Side-chain swaps in a nanobody designed against UDP-N-acetylglucosamine 2-epimerase

A surface that mixes nonpolar and charged groups poses a chemical problem: a binder must displace water from the former without leaving the latter buried and unpaired. The site considered here is such a surface, a mostly helical patch on UDP-N-acetylglucosamine 2-epimerase from an unclassified Helicobacter. All structures and binding effects below are computed and remain to be confirmed by experiment.

Target sequence: MKNLLFIFGTRPEAIKLAPVILEFKKYPQIYNIIICNTEQQKELSHKALSFFGLEADINLGVMVENQSLSSLQARILVKLEEVFKNHKIDGVFIQGDTMSVFAGALSCFYHKADIFHIEAGLRSYDLLEPFPEEAIRQMVSRITTLHFAPTKKSAKSLKKEGISKDKIYQVGQTGIDALSLLNKKALQNATKFWKSKSVDVIGGGGYSINYCS

Starting nanobody: QVQLVETGGGLVQAGGSLRLSCAASGRSISSYVVAWFRQAPGTEREFVALILGDFFTKYADSVKGRFVISRDNDKNMAYLQMNSLKSEDTAIYYCGAGNLLDVVGSIEASKIAYWGQGTQVTVSS

Structure prediction before any mutation:
Amino acid sequence: MKNLLFIFGTRPEAIKLAPVILEFKKYPQIYNIIICNTEQQKELSHKALSFFGLEADINLGVMVENQSLSSLQARILVKLEEVFKNHKIDGVFIQGDTMSVFAGALSCFYHKADIFHIEAGLRSYDLLEPFPEEAIRQMVSRITTLHFAPTKKSAKSLKKEGISKDKIYQVGQTGIDALSLLNKKALQNATKFWKSKSVDVIGGGGYSINYCS
Amino acid sequence: QVQLVETGGGLVQAGGSLRLSCAASGRSISSYVVAWFRQAPGTEREFVALILGDFFTKYADSVKGRFVISRDNDKNMAYLQMNSLKSEDTAIYYCGAGNLLDVVGSIEASKIAYWGQGTQVTVSS
């Protein structure tokens, strides 16, 4: 049983993650799904989930008036500690380049969970534009386990930054077609990664690998 | 630009079935949310069903369990199978196409970008 965490805080993130959540929910004997909404956009993200018949298991409630980016990040990190205390998380799905994405990725990295980044590899190569999103998405890529890149250009950017091509999956960027491809590729490649990781951990190396199911 | 044409309407006895078809041209329907709406005389268009790609469908409570929406992207077609029809189902049925980000959260006729001309369904008692 793999415990999968989905972290988002905004409407666009919820919309793009919902098809992936629905795909993994088809396999409840393999995957336990935990939906965590930071509530960076509280009403909008709740409505987006509700449209798909989904409800967050965890709501962090992180927004306060006039908070700095540093304060927001700190609040998300601290609140996520309770999630990891109460759940053994094997992997996390995050999407895009918001503070919820960055703090979610950092928290998962500190707890040695695998990180699956949807819409990975977008770049302007100007750290101040868009601010702070460009710096966030570059930093998230440094600790991401599998990258789901929306275009050939974003996949190339990840490769130029030293990410191994066997960790990069190009998934397309057009509307509903891209989401249909994304949810299937996310399931297939996360499953394949953990199957390969399980063999490596159990078997050691070479053809002395013990087969296990 | 997508052009939509509905077919399959007609007269049917209560308890009967009809299958509506929506033929799209100009662009592939695979890029859109495809929805069926209906309009009885003196009312606004009301949501019936929608389909997103191959992974999500949603129905109005009044038609759940009786109507089935589907699509065939290779033929650029969408369908509405209507079973156990009631007199309350009498309306003009419209096929619509909209963008995902516009439709999510609010299933309103105003969020639909492209409409067919409609097909009449009449259910006699």
């Amino acid at each position: 049983m793999k415990n999968l965490l989905f972290i988002f805080g905004t409407r666009p993130e919820a919309i793009k993650l919902a098809p992936v959540i629905l795909e993994f929910k088809k396999y409840p004997q393999i995957y336990n799904i935990i939906i965590c909404n930071t509530e960076q956009q509280k009403e909008l993200s709740h409505k987006a989930l509700s449209f798909f018949g989904l409800e967050a298991d965890i709501n962090l409630g992180v927004m306060v008036e006039n908070q700095s980016l540093s304060s927001l990040q700190a609040r998300i990190l601290v609140k996520l500690e309770e999630v990891f205390k109460n759940h053994k998380i094997d992997g996390v799905f995050i999407q895009g380049d918001t503070m919820s994405v960055f703090a979610g990725a950092l928290s998962c990295f500190y707890h040695k969970a695998d990180i699956f980044h949807i819409e990975a590899g977008l770049r302007s190569y100007d750290l101040l534009e868009p601010f702070p999103e460009e710096a966030i998405r570059q930093m998230v890529s440094r600790i991401t386990t599998l990258h789901f890149a929306p275009t050939k250009k974003s996949a190339k950017s990840l490769k130029k930054e030293g990410i191994s091509k066997d960790k990069i999956y190009q998934v397309g960027q057009t509307g509903i077609d891209a989401l249909s491809l994304l949810n299937k590729k996310a399931l297939q490649n996360a499953t394949k990664f953990w199957k390969s990781k399980s063999v490596d951990v159990i078997g050691g190396g070479g053809y002395s690998i013990n087969y296990c199911s | 630009q997508v052009q939509l044409v509905e077919t399959g309407g007609g007269l049917v006895q209560a308890g009967g079935s009809l299958r509506l078809s929506c033929a799209a041209s100009g662009r592939s329907i695979s890029s859109y949310v495809v929805a069926w709406f209906r309009q009885a005389p003196g009312t606004e268009r009301e949501f019936v069903a929608l389909i997103l790609g191959d992974f999500f469908t949603k129905y109005a409570d009044s038609v759940k369990g009786r109507f089935v929406i589907s699509r065939d992207n290779d033929k650029n077609m969408a369908y509405l199978q209507m079973n156990s029809l009631k007199s309350e189902d009498t309306a003009i049925y419209y096929c619509g196409a909209g963008n995902l980000l516009d439709v999510v959260g609010s299933i309103e006729a105003s969020k639909i970008a492209y409409w067919g001309q409609g097909t009449q369904v009449t259910v006699s008692s």

Numbering is sequential along each chain rather than by an antibody scheme. Each mutant is compared with the parent, the best design up to that point. Residues belong to the nanobody unless attributed to the target.

The first mutant, Asp54Gly, removes a CDR2 carboxylate that forms a salt bridge with target Lys184. Predicted affinity falls, and the parent stays. Glycine only grazes target Ser180. The lost charge pair is the likely cause, although added loop flexibility may contribute.

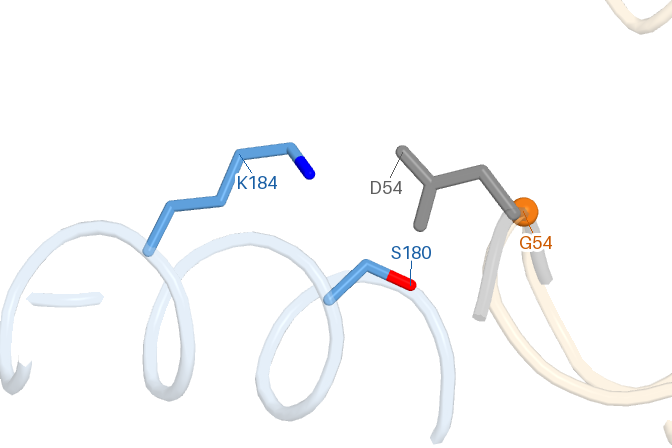
Asp54Gly beside target Ser180 and Lys184, with the old side chain in gray, the new residue in orange and target residues in blue. Each close-up shows one of several predicted models, with close polar atoms joined by dashes; a bond that most other predictions lack is treated as absent in the text.

The second mutant combines Ser31Ala, Phe55Tyr, Leu100Ile and Gly105Ile. In the parent, Phe55 rests on target Pro19 and Ser180, and Leu100 on target Ile15 and Ile176, while Ser31 and Gly105 make only glancing contact. Predicted affinity is essentially unchanged, so none is kept. Tyr55 and Ile100 retain the old contacts and reach target Leu179 and Phe51, respectively, but Val104 loses its backbone hydrogen bond to target Arg11 and its packing against target Phe52. Gains and losses may cancel.

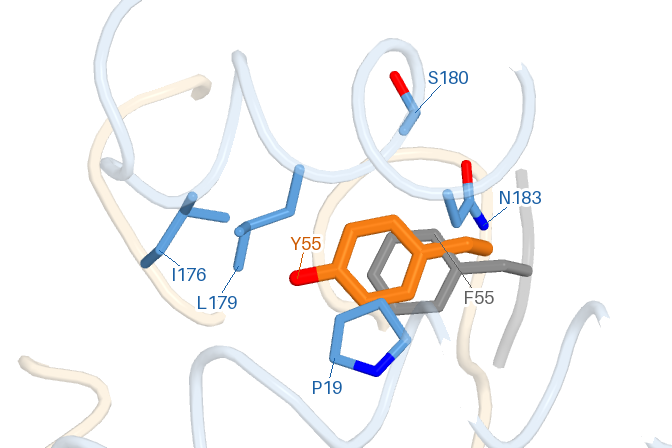
Phe55Tyr among target Pro19, Ile176, Leu179, Ser180 and Asn183.

Gly105Glu places an acid at a CDR3 position that brushes target Lys47 and Phe51. The calculation favors this mutant, which becomes the parent. Glu105 makes a backbone hydrogen bond to target Lys47 and Phe55 reaches target Leu179, although Leu101 and Val104 give up some contacts. A negative charge plausibly suits the neighborhood of target Arg11 and Lys47, but this model shows no salt bridge to either.

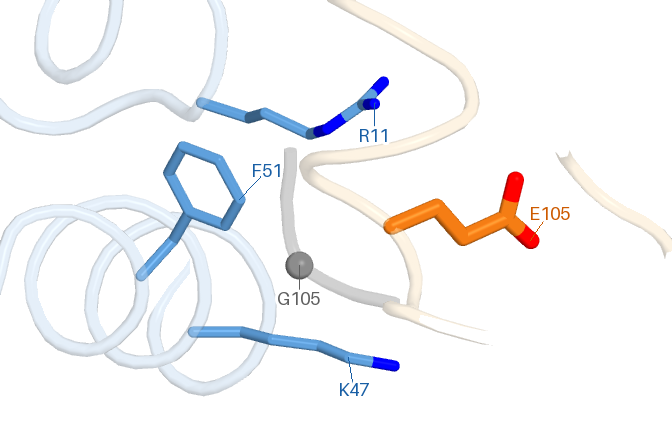
Gly105Glu with target Arg11, Lys47 and Phe51.

Ser31Asp and Leu101Phe come together next. Ser31, in CDR1, lightly touches target Ile176, and Leu101, in CDR3, hydrogen-bonds through its backbone to target Arg11. Predicted affinity rises, and both swaps are carried forward. Phe101 keeps that bond and lays its ring against target Arg11, Pro12 and Ile15, while Val104 regains target Phe52. Asp31 remains peripheral, so the added packing is a plausible explanation, but neither swap is tested alone.

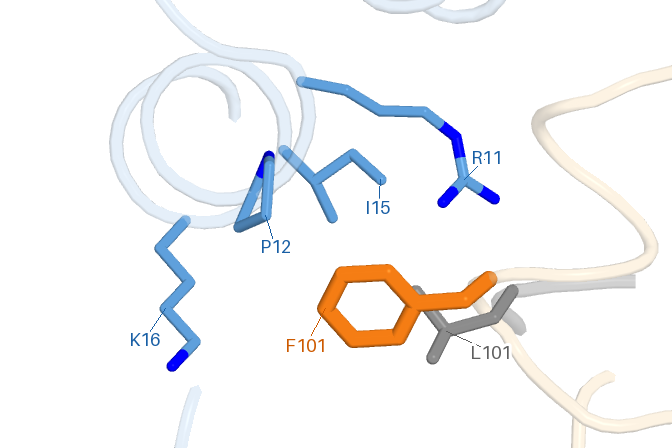
Leu101Phe next to target Arg11, Pro12, Ile15 and Lys16.

Lys111Ala removes a positive charge from a CDR3 position that has no persistent contact with the target. The calculation is indifferent, and Lys111 is retained. Alanine likewise stays clear of the target. Salt bridges appear from Glu105 to target Arg11 and Lys47 without evident benefit, perhaps because exposed ion pairs must compete with water.

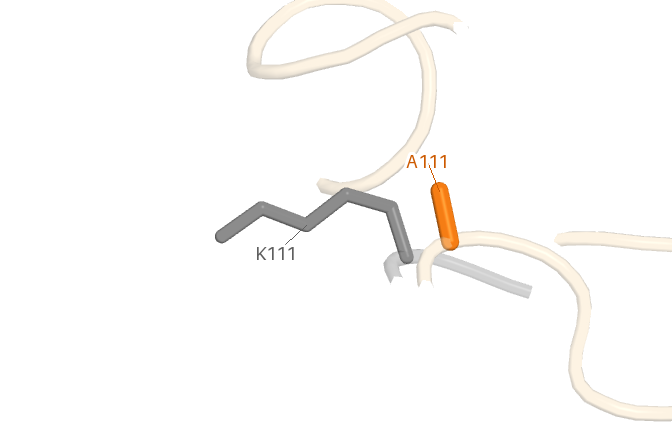
Lys111Ala, with no target residue near enough to be drawn.

The sixth mutant carries Asp54Glu, Val104Leu, Glu105Gly and Glu108Asp. In the parent's model, Asp54 bonds to target Ser180 and Lys184, and Val104 nestles among target Ile15, Ala48, Phe51 and Phe52. Glu105 only skims target Arg11, and Glu108 has no lasting partner. Predicted affinity falls sharply, and the parent stands. The mutant cannot be placed reliably on the target, so its contacts are unknown. Altering the salt-bridging acid and the closely packed valine together may be too disruptive.

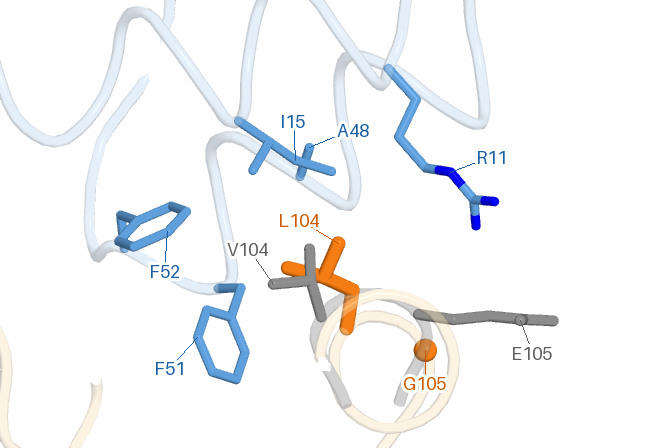
Val104Leu and Glu105Gly with target Arg11, Ile15, Ala48, Phe51 and Phe52.

Another combination joins Ser30Leu, Phe56Ile, Val104Tyr and Glu105Asp. Ser30 lies at the edge of target Ile176 and Asp177, Phe56 covers target Leu22, Phe51 and Phe52, and Val104 and Glu105 sit as just described. This mutant is strongly disfavored by the calculation and is set aside. No dependable bound structure emerges. Tyrosine may be too large for the valine's niche, and isoleucine a poor substitute for a flat ring, but these effects cannot be separated.

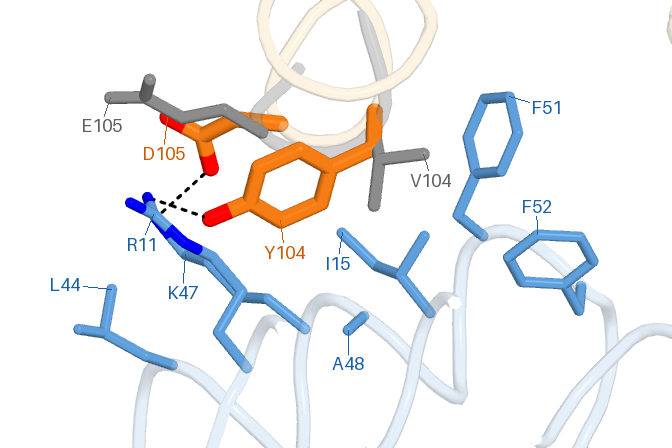
Val104Tyr and Glu105Asp with target residues including Arg11, Ile15, Lys47, Phe51 and Phe52.

Tyr32Arg, Leu52Ile, Asp54Leu and Phe56Ile mainly alter CDR2. Tyr32 just reaches target Ile176, Leu52 lies against target Phe52 and Ile176, Asp54 pairs with target Lys184, and Phe56 supplies aromatic packing. A large fall in predicted affinity leaves the parent in place. The nanobody shifts on the target. Both isoleucines find nonpolar partners, but Arg32 and Leu54 make no stable contact, Leu50 leaves target Phe51, and Phe55 leaves target Pro19 and Leu179. The new packing apparently fails to make up for the lost salt bridge and displaced neighbors.

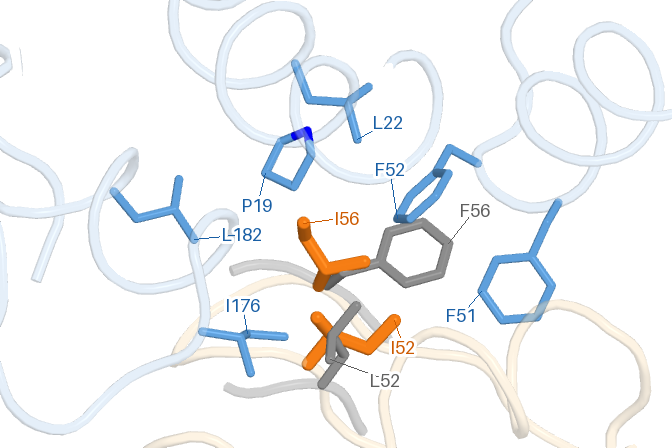
Phe56Ile and Leu52Ile among target Pro19, Leu22, Phe51, Phe52, Ile176 and Leu182.

Ser30His and Asp102Pro change two lightly engaged residues, Ser30 near target Ile176 and Asp177, and Asp102 near target Arg11. The calculation heavily disfavors the pair, and neither is kept. With no trustworthy pose, contacts cannot explain the result. Proline may distort CDR3 by restricting its backbone, or histidine may crowd the rim of the site.

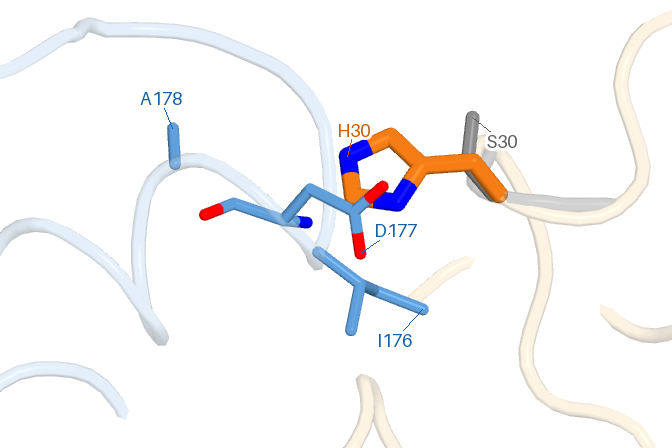
Ser30His laid onto the parent's pose, with target Ile176, Asp177 and Ala178.

Ser30Gly removes the same serine side chain from beside target Ile176 and Asp177. Predicted affinity holds about level, and serine stays. Gly30 hydrogen-bonds backbone to backbone with those target residues, while Phe56 loses touch with target Leu22. The serine hydroxyl seems dispensable in this parent.

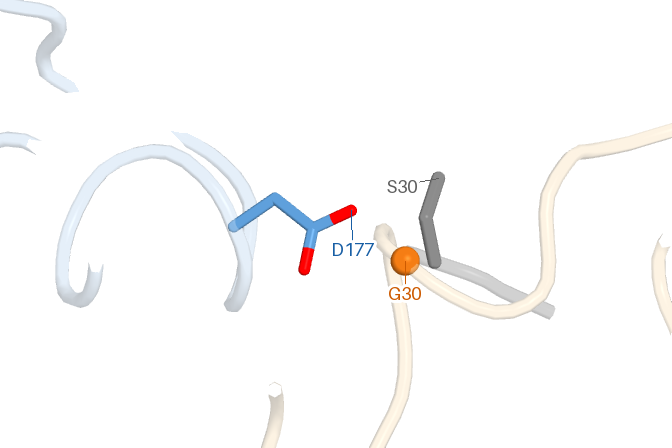
Ser30Gly beside target Asp177.

In CDR3, Ile107Leu exchanges a residue lying against target Phe51 for its isomer. The calculation shows no clear preference, so isoleucine remains. Leucine meets the same ring, suggesting that this position accepts either branching pattern.

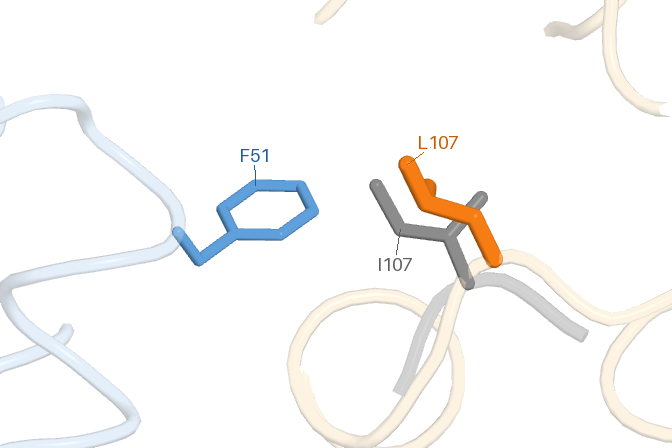
Ile107Leu beside target Phe51.

Val104Leu, now on its own, lengthens the side chain enclosed by target Ile15, Ala48, Phe51 and Phe52. Predicted affinity falls, and the swap is dropped. Although larger, leucine retains only target Ile15 and Phe51, and Phe56, Leu100 and Phe101 each lose some packing. Leucine branches farther from the backbone than valine does, and that shape probably fits poorly here.

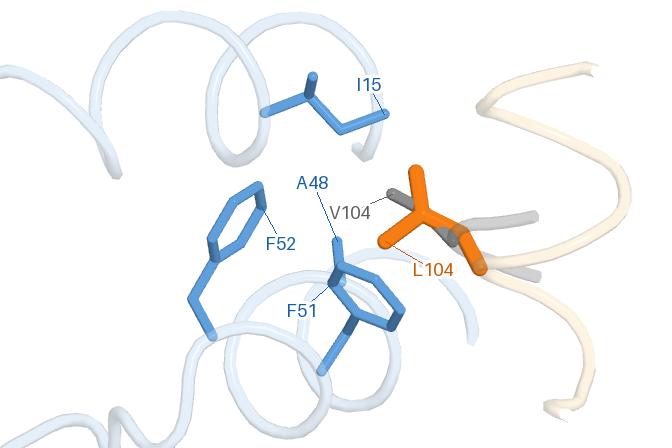
Val104Leu among target Ile15, Ala48, Phe51 and Phe52.

The next mutant combines Leu52Val, Phe101Glu, Val103Leu and Val104Ile. In the parent, Leu52 contacts target Phe52 and Ile176, Phe101 covers target Arg11, Pro12 and Ile15, Val103 leans on target Phe51, and Val104 occupies its nonpolar niche. Predicted affinity rises, and all four swaps pass into the new parent. Glu101 trades ring packing for a salt bridge with target Arg11 while keeping the backbone bond. Ile104 preserves all of valine's partners, perhaps because it too branches at the beta carbon. Val52 meets target Phe51 and Ile176, Leu103 scarcely reaches target Phe51, and Asp31 gains hydrogen bonds to the backbone of target Ile176 and Asp177. Charge pairing and fit may both help, but no single swap can be credited.

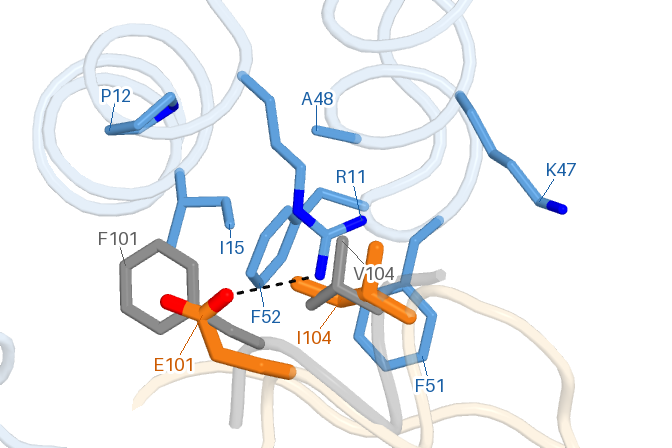
Val104Ile and Phe101Glu with target residues including Arg11, Ile15, Ala48, Phe51 and Phe52.

Phe55Asn puts a small amide in place of the CDR2 ring that spans target Pro19, Leu179 and Ser180. It is strongly disfavored by the calculation, and phenylalanine stays. Asn55 merely brushes target Lys26, and the hydrogen bonds from Ser30 and Asp31 to the target disappear. The ring probably both buries nonpolar surface and helps hold CDR1 against the site.

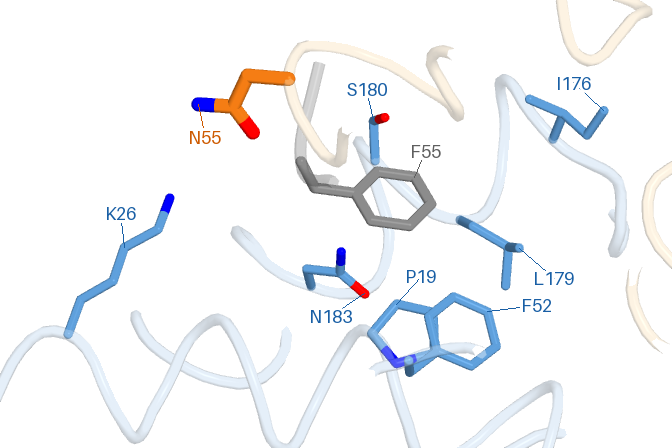
Phe55Asn with target residues including Pro19, Lys26, Leu179 and Ser180.

Ser30Gly, Asp31Glu, Phe55Leu and Glu101Asp together involve all three loops. Ser30 hydrogen-bonds to target Asp177, Asp31 bonds to the target backbone, Phe55 sits as above, and Glu101 pairs with target Arg11. Predicted affinity falls steeply, and the parent is retained. Asp101 keeps the salt bridge, but Gly30 and Glu31 lack the former hydrogen bonds, Leu55 misses target Leu179, and Val52 loses target Ile176. Since Ser30Gly alone is neutral in an earlier parent, the missing ring and the longer acid at position 31 are likelier causes, though neither is isolated.

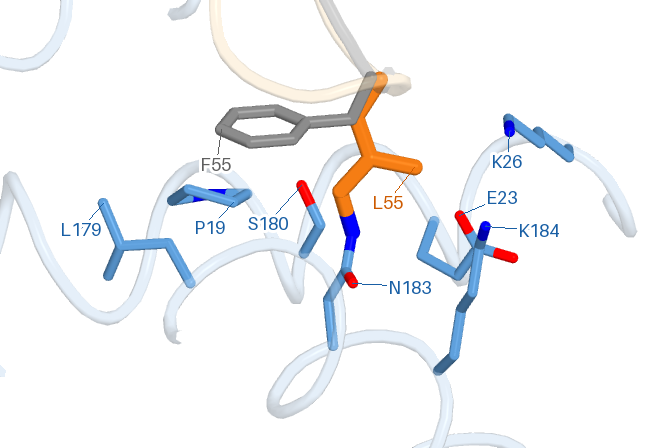
Phe55Leu with target residues including Pro19, Leu179, Ser180 and Lys184.

The best design overall is the thirteenth mutant, whose predicted affinity lies far above that of the start and whose interface is modelled with confidence. Relative to the start, it carries Ser31Asp, Leu52Val, Leu101Glu, Val103Leu, Val104Ile and Gly105Glu.

Final nanobody: QVQLVETGGGLVQAGGSLRLSCAASGRSISDYVVAWFRQAPGTEREFVALIVGDFFTKYADSVKGRFVISRDNDKNMAYLQMNSLKSEDTAIYYCGAGNLEDLIESIEASKIAYWGQGTQVTVSS

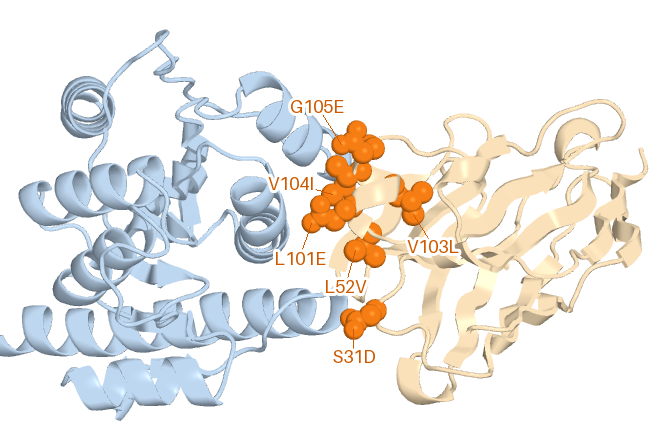
The whole final complex, with the target in pale blue, the nanobody in pale orange and side chains that differ from the start as orange spheres.

Against this target, the predictions favor a closely fitted nonpolar center bordered by acids. Nanobody Leu50, Val52, Phe56, Leu100, Ile104 and Ile107 together cover the patch formed by target Ile15, Phe51, Phe52 and Ile176. Position 104 is best served by beta-branched valine or isoleucine, whereas position 107 also accepts leucine. Position 55 appears to need an aromatic ring over target Pro19 and Leu179, with tyrosine tolerated in one combination. Around this center, the favored design sets Asp54 against target Lys184, Glu101 against target Arg11, Glu105 between target Arg11 and Lys47, and Asp31 and Lys58 against the target backbone.

The calculation argues most directly against glycine at 54, asparagine at 55 and leucine at 104. On the weaker evidence of combined swaps, it also favors keeping position 30 small and position 56 aromatic, and avoiding proline at 102 and tyrosine at 104.